# Side-chain choices in a minibinder for an SGNH/GDSL hydrolase

The target is an SGNH/GDSL hydrolase family protein from Eubacteriales, possibly a single domain of it.

Target sequence: MLLKPQETLLFTGDSVTDCGRNRPVGSGYAGGLGTAYPAYVCASLSLDYPDQDFNILNTAISGDTTRRLLDRWDSDVLAYQPEVLSILIGINDVWRQFDGPGNPKEFILPGEFEANYQELLRLSRPVCRRILLLTPFFMELHSSDPMRAMVDQYADIVRRLAAENDQYLLVDTQKAFDLLLQKRHYMTLASDRVHPNATGHLLIARCVQHALETAEA

Starting binder, 88 residues: MKIVFKPESPEEFSEKFSVEELKELFKDAKFTENEKMALFQFKDPETGEILVKIFAWKDEDGNVYEIDIFGDLSPKLKPDEDIEVIEA

Folding the sequences together gives this model.
């Protein structure tokens, strides 16, 4: 088990992680984490490790991109001094390029996504003992779908970055969803291909807890 | 082990458990502060492991409105009129 007694696990990201968490910060005390996978991780750890005292925080903000996340990193992440940090970001960096008339100034192309993510990691390494890098995901099996193809590009950046430092731990959420989607239509996991329902959140939570349990401490 | 904070109102709580009062109460802890919270940590001097972690959450005016405690704080406290330590 990677997470030690009294350590802080902080979840951050966008709408996939936010899901109604309390402001200014979601906490593992009753009702504070929202309804996303952080709440399932907190509940599962509480049952599996009843004699241990973990602090689970959520600072995700719906709609965030890597650019917005970087702008608030000091105040919303580093200030909480998390020993273990979990990052799920990138779908909005992609989605803004697909969902409107398109303002190019708001686009976050792969080069900027990588640079922003590298800076998040650089700032986090002195503070965090370990950092979980969750790939962005899109619940579409057809790999030539234009949005799925771009999400794969950004997920591949995350996979490569996760291999660059022993503090990093990859959580390949796209791979987990792809395996499940071979047997279930995406509408049984989400109302769209981006925002999971309870089943999809539990899948992410199981991937996170498995990573915490199987990683070298 | 339970820690009972005796002030009965949010206003009385924030007065008696201001960040300055908490810094004196936990003077041997590692201290970090920002606009959202004050953080106190008691670490094992031999292993560096966290024995107790304390979050004092602040509102937009800087007033402490909630204290969350992880680990056994009872060895680090002296009971007084505003604090009682009880066995859970």
């Amino acid at each position: 088990m990677l997470l030690k007694p009294q350590e802080t696990l902080l979840f951050t990201g966008d709408s996939v992680t936010d899901c109604g968490r309390n402001r200014p910060v979601g906490s593992g005390y009753a009702g504070g984490l929202g309804t996303a996978y952080p709440a399932y991780v907190c509940a599962s750890l509480s049952l599996d490790y009843p004699d241990q005292d973990f602090n689970i925080l959520n600072t995700a903000i719906s709609g965030d991109t890597t650019r917005r996340l970087l702008d608030r990193w000091d105040s919303d992440v580093l200030a909480y001094q998390p020993e273990v940090l979990s990052i799920l970001i990138g779908i909005n960096d992609v989605w803004r390029q697909f969902d409107g008339p398109g303002n190019p100034k708001e686009f976050i192309l792969p080069g900027e996504f990588e640079a922003n993510y590298q800076e998040l990691l650089r700032l986090s390494r002195p503070v965090c003992r370990r950092i979980l890098l969750l790939t962005p995901f899109f619940m579409e099996l057809h790999s030539s779908d234009p949005m799925r193809a771009m999400v794969d590009q950004y997920a591949d950046i995350v996979r490569r970055l996760a291999a660059e430092n022993d503090q990093y731990l990859l959580v390949d959420t796209q791979k987990a969803f792809d395996l499940l989607l071979q047997k279930r239509h995406y509408m049984t996991l989400a109302s769209d291909r981006v925002h999971p329902n309870a089943t999809g959140h539990l899948l992410i939570a199981r991937c996170v807890q498995h990573a915490l349990e199987t990683a070298e401490a | 082990m339970k820690i009972v904070f005796k002030p009965e109102s949010p206003e009385e709580f924030s007065e008696k458990f201001s960040v300055e009062e908490l810094k004196e109460l936990f003077k041997d802890a590692k201290f970090t502060e920002n606009e959202k919270m004050a953080l106190f940590q008691f670490k094992d001097p031999e292993t560096g492991e966290i024995l107790v972690k304390i979050f004092a959450w602040k509102d937009e005016d800087g007033n402490v409105y909630e204290i969350d405690i992880f680990g056994d704080l009872s060895p680090k406290l002296k009971p007084d009129e505003d604090i009682e330590v009880i066995e859970a």

The site combines the target's helical S75, A79 and Y80, strand residues T8 and N55, and loop residues including Q6, P24, Y29, D53, Q81 and E83. The binder meets it with strands and connecting loops.

All structures and binding effects here are computed; none is measured. Each step modifies the template, meaning the best design so far. Substitutions always refer to the binder.

## Step 1: T32S

Binder T32, on strand 2, only grazes target Q81. Serine keeps its hydroxyl and drops its methyl group.

For T32S, the predicted outcome is a loss of affinity, so the template stays. S32 still grazes Q81. Binder N34 loses its hydrogen bond to the target's A79 backbone, and binder K36 trades target Y80 for P24. The cost may lie in these neighboring changes.

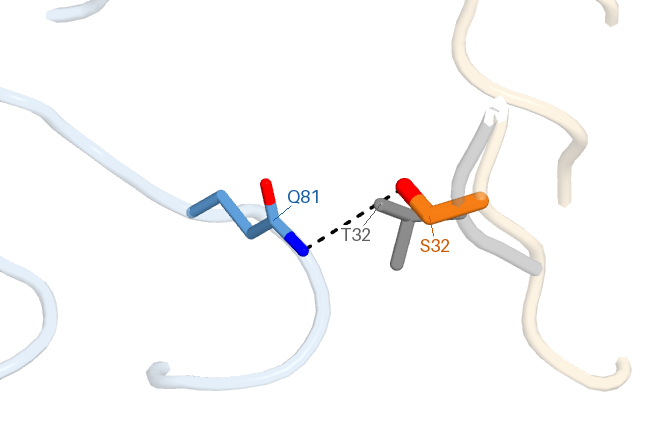
T32S near target Q81, with the old side chain gray, the new one orange and target residues blue. Dashes in these pictures mark polar contacts in a single prediction; only those that persist from model to model count as bonds in the text.

## Step 2: L51Y and G71R

Binder L51, on strand 4, brushes target Q6. The backbone of G71, in a binder loop, hydrogen-bonds to target D53.

Looking at this pair, the predicted binding verdict is strongly unfavorable, and neither is kept. No reliable binding pose emerges. Both substitutions add bulk, so crowding is plausible, but their effects cannot be separated.

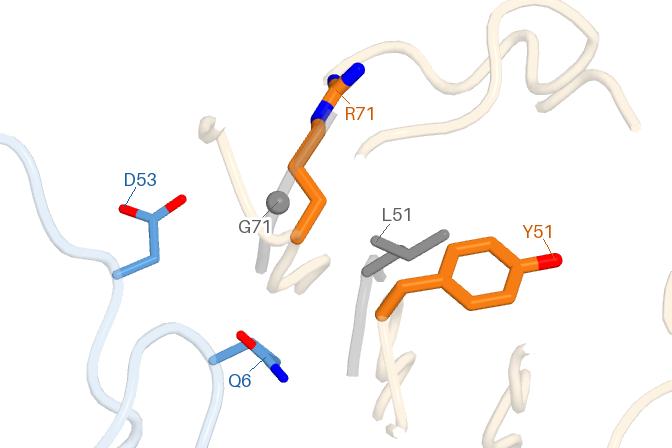
L51Y and G71R with target Q6 and D53.

## Step 3: N34I and W57Y

Binder N34, on strand 2, lies against target A79 and hydrogen-bonds to its backbone. W57, on binder strand 4, packs against target V25 and Y80.

After these substitutions, predicted affinity is much lower, and the template stands. The binder's placement becomes uncertain. Isoleucine cannot form the amide's hydrogen bond, and tyrosine offers a smaller ring system than tryptophan; either could matter.

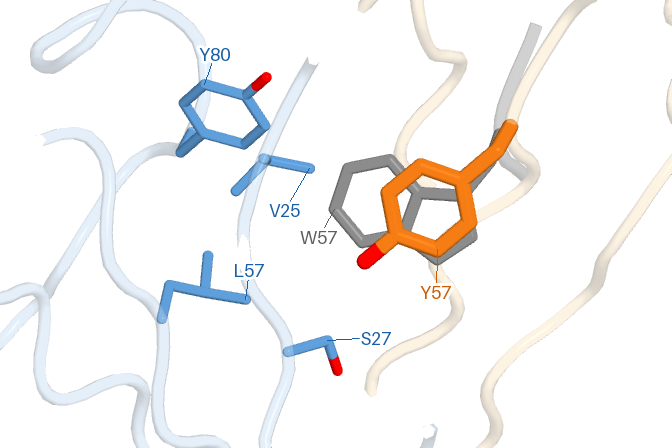
W57Y with target V25, S27, L57 and Y80.

## Step 4: L25I and K36E

Binder L25, in helix 2, has no lasting target contact. Its loop residue K36 rests on target S75 and Y80 and forms a salt bridge with D76.

Introducing both leaves predicted affinity about the same, so the template is retained. I25 stays out of contact, and E36 lies against target P24. Binder N34 exchanges its hydrogen bond to A79 for bonds to the target's S75 backbone and Y80, while binder K30 bonds to Q81. These gains may offset the lost salt bridge.

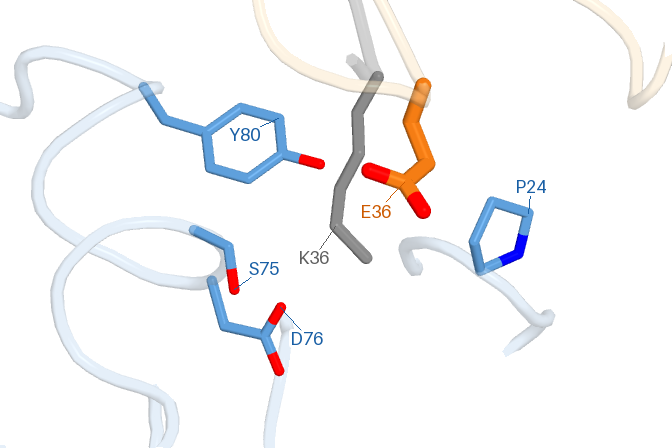
K36E with target P24, S75, D76 and Y80.

## Step 5: G71H

Binder G71, whose backbone bonds to target D53, now changes alone.

The predicted outcome is a loss of affinity, and glycine stays. The variant has no dependable pose. Glycine permits backbone angles that other residues disfavor and takes little room, which could account for both this result and the arginine variant.

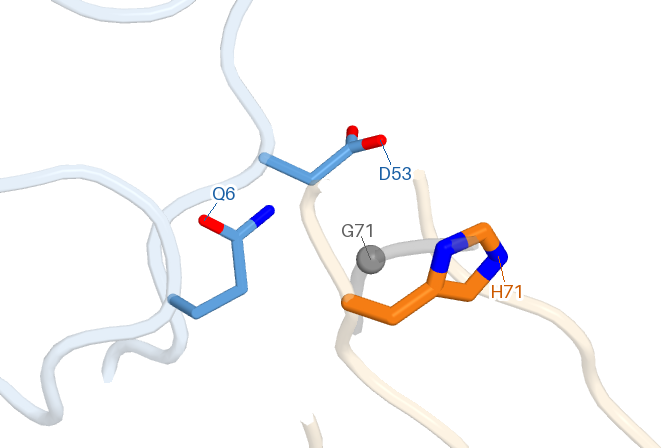
G71H with target Q6 and D53.

## Step 6: F55Y

Binder F55, on strand 4, packs against target N55. Tyrosine adds a hydroxyl to its ring.

The predicted binding verdict is strongly unfavorable, so F55 remains. No convincing complex forms in the model. The hydroxyl may lack room or a partner, and burying an unpaired polar group is costly.

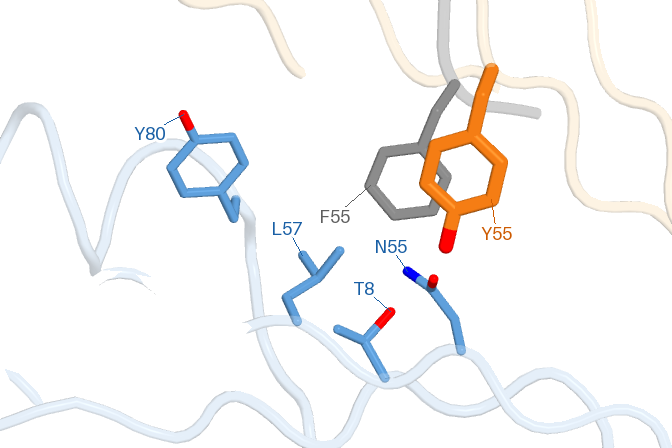
F55Y laid onto the earlier design's pose, with target T8, N55, L57 and Y80.

## Step 7: L39Y and D68G

Binder L39, on strand 3, contacts target Q81. Binder D68, on strand 5, contacts target Y29.

After the pair, predicted affinity is far lower, and both are dropped. The pose is unresolved. Tyrosine might crowd the interface, or glycine might loosen the strand.

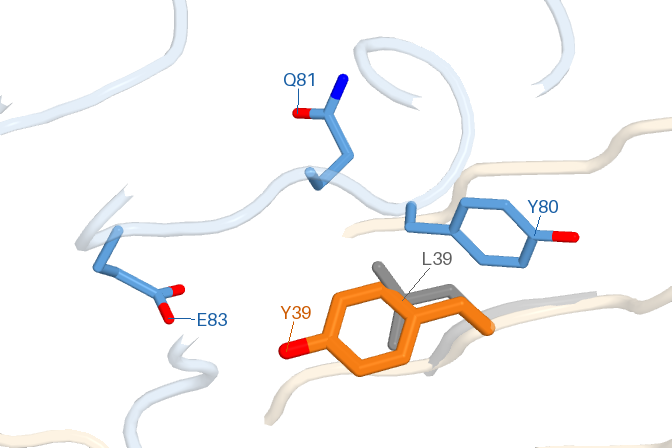
L39Y laid onto the earlier design's pose, with target Y80, Q81 and E83.

## Step 8: T32S and F70W

Binder T32 grazes target Q81. F70, on binder strand 5, spans target Q6, Y29, D53, F54 and N55.

Introducing these substitutions raises predicted affinity, and the variant becomes the template. S32 hydrogen-bonds to the target's A79 backbone, and W70 covers Q6, Y29 and N55. Binder N34 shifts its backbone partner from A79 to S75, K30 bonds to target Q81, and K2 reaches Y29. Binder K36 leaves Y80, and G71 loses its bond to D53.

Since T32S alone scored as a setback, the gain probably depends on tryptophan, alone or together with serine. Its broad ring may seat the sheet differently.

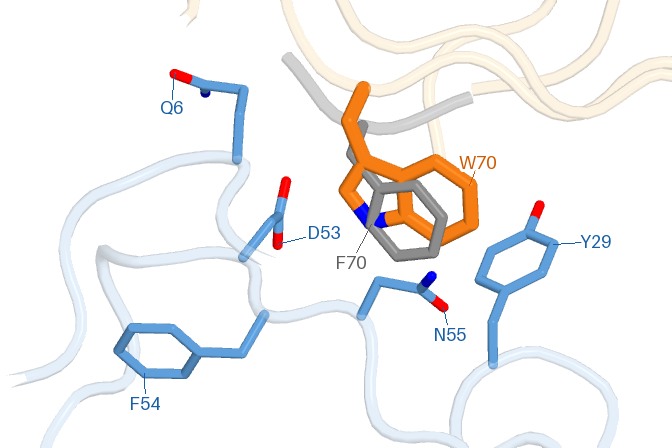
F70W with target Q6, Y29, D53, F54 and N55.

## Step 9: D68Y

In the new template, binder D68 only brushes target Y29.

The predicted outcome is a large loss of affinity, so aspartate stays. No trustworthy pose results. Such a faint contact explains little, though a lightly touching position may still have no room for a ring.

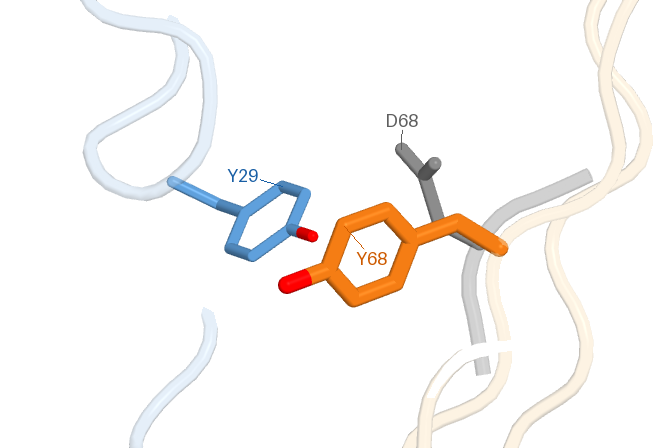
D68Y laid onto the earlier design's pose, beside target Y29.

## Step 10: N34F and I50Y

Binder N34 rests on target A79 and hydrogen-bonds to Y80 and the S75 backbone. I50, in a binder loop, contacts target Q6, E7 and E83.

Looking at this pair, the predicted verdict is strongly unfavorable, and the template holds. The model cannot place the binder with confidence. Phenylalanine removes the hydrogen-bonding amide, as isoleucine did, but the larger residue at 50 could also be responsible.

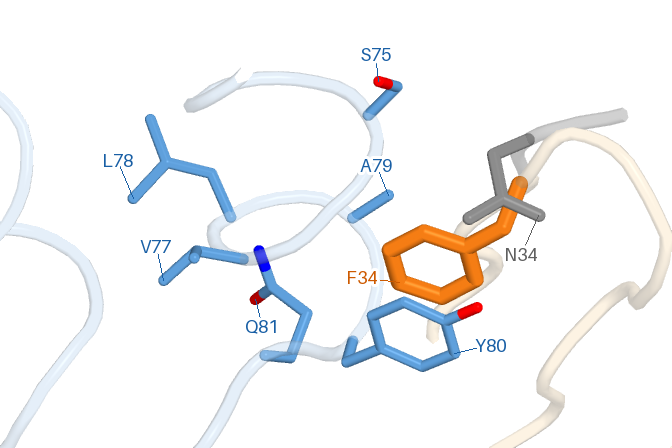
N34F laid onto the earlier design's pose, with target S75, V77, L78, A79, Y80 and Q81.

## Step 11: M37P and D68E

Binder M37, on strand 3, lies across target A79 and Y80, while D68 skims Y29.

After these changes, predicted affinity is much lower, and neither is carried forward. The binding mode is uncertain. Proline lacks the backbone NH used in strand pairing, making it a natural suspect, although the longer acid at 68 may contribute.

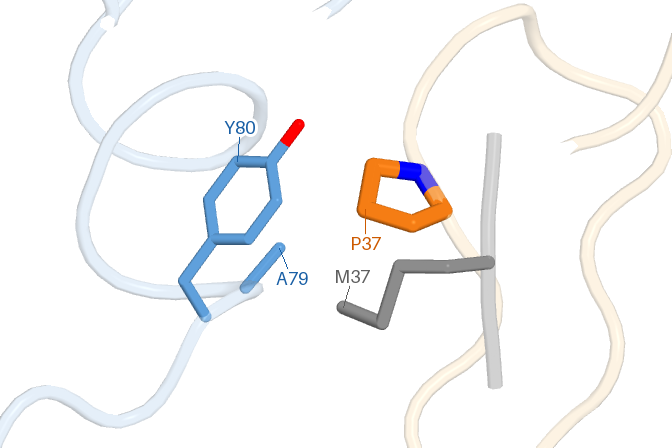
M37P with target A79 and Y80.

## Step 12: K36E and I50V

Binder K36 now lies against target P24, and I50 against Q6, E7 and E83.

Introducing the pair raises predicted affinity, and both enter the template. E36 keeps the P24 contact. V50 retains Q6 and E83 but releases E7, and binder K53 loses a hydrogen bond to the Q6 backbone.

The contacts do not explain the gain. A smaller residue at 50 may fit more easily, or an acid may suit position 36 once lysine no longer pairs with target D76.

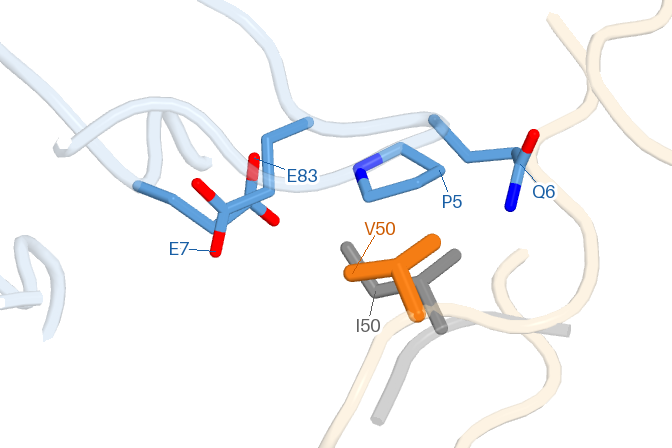
I50V with target P5, Q6, E7 and E83.

## Step 13: N34D and Q41R

Binder N34 bonds to target S75 and Y80 and rests on A79. Q41, on binder strand 3, lightly touches target Q81 and E83.

The predicted outcome is a large loss of affinity, and the template is unchanged. No reliable pose is found. Aspartate preserves asparagine's shape but cannot donate a side-chain hydrogen bond to a backbone carbonyl. All three replacements at 34 lack that ability, yet each came with another substitution, so this remains an inference.

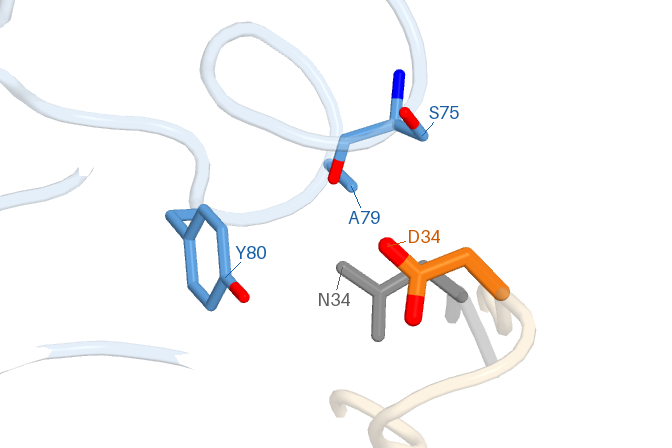
N34D with target S75, A79 and Y80.

## Step 14: L39F and W70Y

Binder L39 packs against target Y80 and Q81, and W70 against Q6, Y29, D53 and N55.

The predicted binding verdict is strongly unfavorable, so both are discarded. F39 retains only Q81. Y70 touches only N55, to which it hydrogen-bonds. That bond apparently cannot repay the packing lost at the two positions.

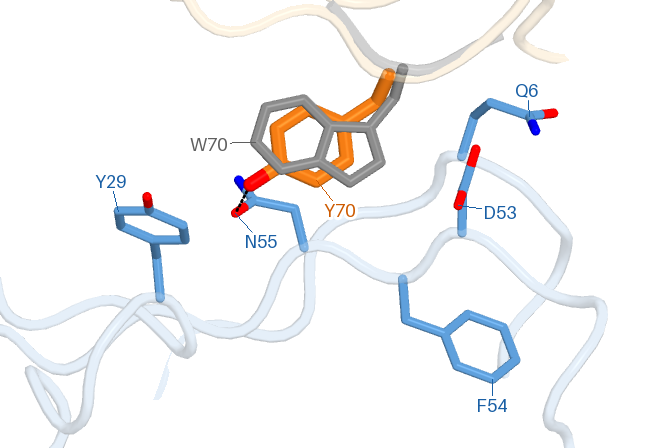
W70Y with target Q6, Y29, D53, F54 and N55.

## Step 15: V50I and W70F

Both substitutions restore starting residues. Binder V50 contacts target Q6 and E83, and W70 covers Q6, Y29, D53 and N55.

After the reversions, predicted affinity is far lower, so V50 and W70 stay. I50 has the same partners as valine, whereas F70 loses Q6 and Y29. Binder K53 and G71 regain hydrogen bonds to the target's Q6 backbone and D53, respectively. Broad ring coverage seems to matter more than these bonds, though position 50 may share the cost.

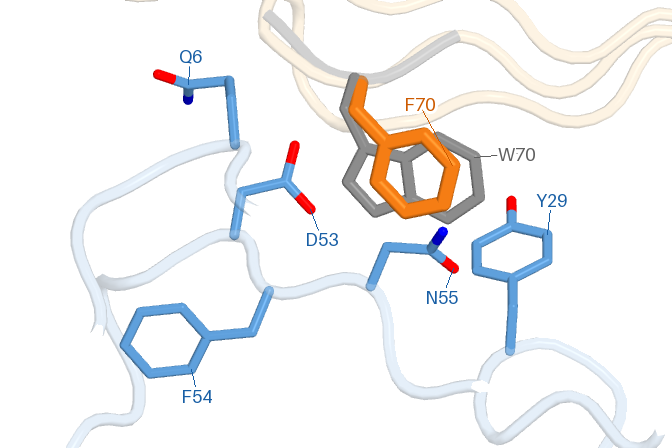
W70F with target Q6, Y29, D53, F54 and N55.

## Step 16: S32W and K43E

Binder S32 hydrogen-bonds to the target's A79 backbone. K43, on binder strand 3, has no persistent target contact.

Introducing the pair sharply lowers predicted affinity, and the template stands. W32 gives up the A79 bond and lies on Q81, while E43 remains out of contact. Binder K30 loses its bond to Q81 as K53 gains one to that residue's backbone. Tryptophan may disrupt a compact polar network, but the charge reversal cannot be excluded.

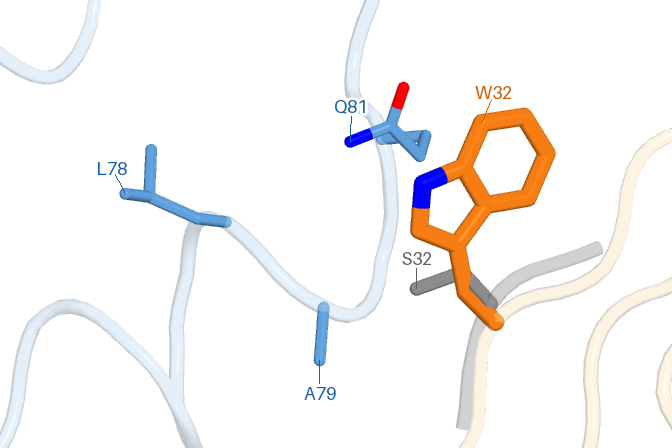
S32W with target L78, A79 and Q81.

## Step 17: K2H

Binder K2, on strand 1, makes no steady target contact in this template.

For K2H, the predicted outcome is a gain of affinity, and histidine is kept. H2 packs against target Y29. Its flat, less flexible side chain probably settles on the tyrosine ring more readily than lysine does.

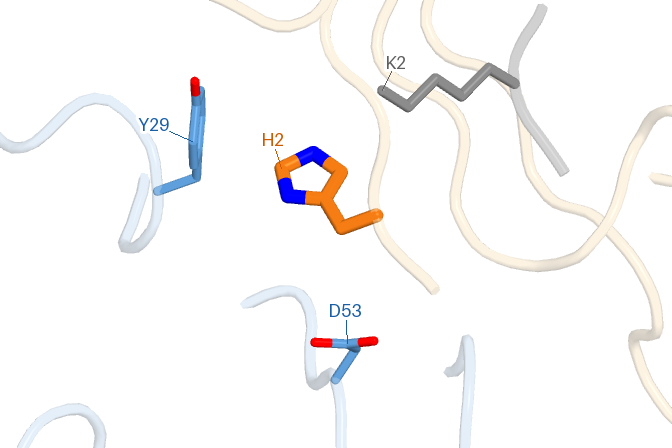
K2H with target Y29 and D53, the old binder laid onto the new pose.

## The resulting design

The best design carries K2H, T32S, K36E, I50V and F70W. It is predicted to bind far better than the start, with a confidently modelled interface.

Final sequence: MHIVFKPESPEEFSEKFSVEELKELFKDAKFSENEEMALFQFKDPETGEVLVKIFAWKDEDGNVYEIDIWGDLSPKLKPDEDIEVIEA

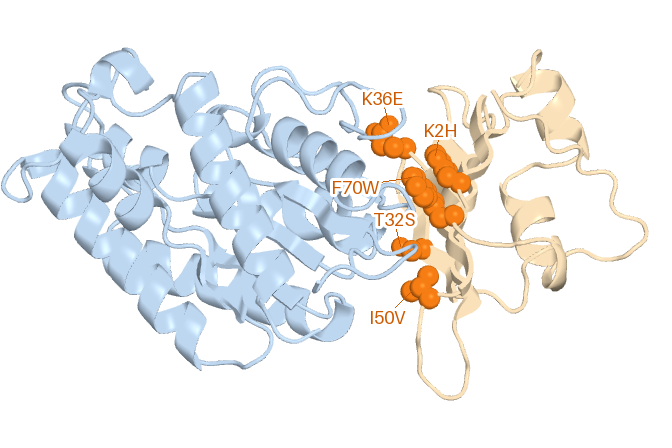
The whole final complex, with the target pale blue, the binder pale orange and side chains that differ from the start as orange spheres.

## What this target wants from a binder

The predictions favor broad aromatic coverage around target Y29. Binder W70 spans Q6, Y29, D53, F54 and N55, while H2 and V4 add packing on Y29. Around target Y80, the modelled interface uses the hydrophobic M37, L39 and W57.

At the target's helix, the predictions favor small hydrogen-bond donors: binder S32, in the company of W70, for the A79 backbone, and N34 for the S75 backbone and Y80. Binder K30 bonds to target Q81, and K53 bonds to Q6 and T8 while forming a salt bridge with E83. Compact V50 beside target E83 and E36 beside P24 are favored as a pair.

The clearest things to avoid, each predicted to weaken binding alone, are tyrosine at binder 55 or 68 and histidine in place of G71. Paired substitutions also caution against smaller rings at 57 or 70, aromatics at 32, 39 or 50, proline at 37 and loss of the amide at 34.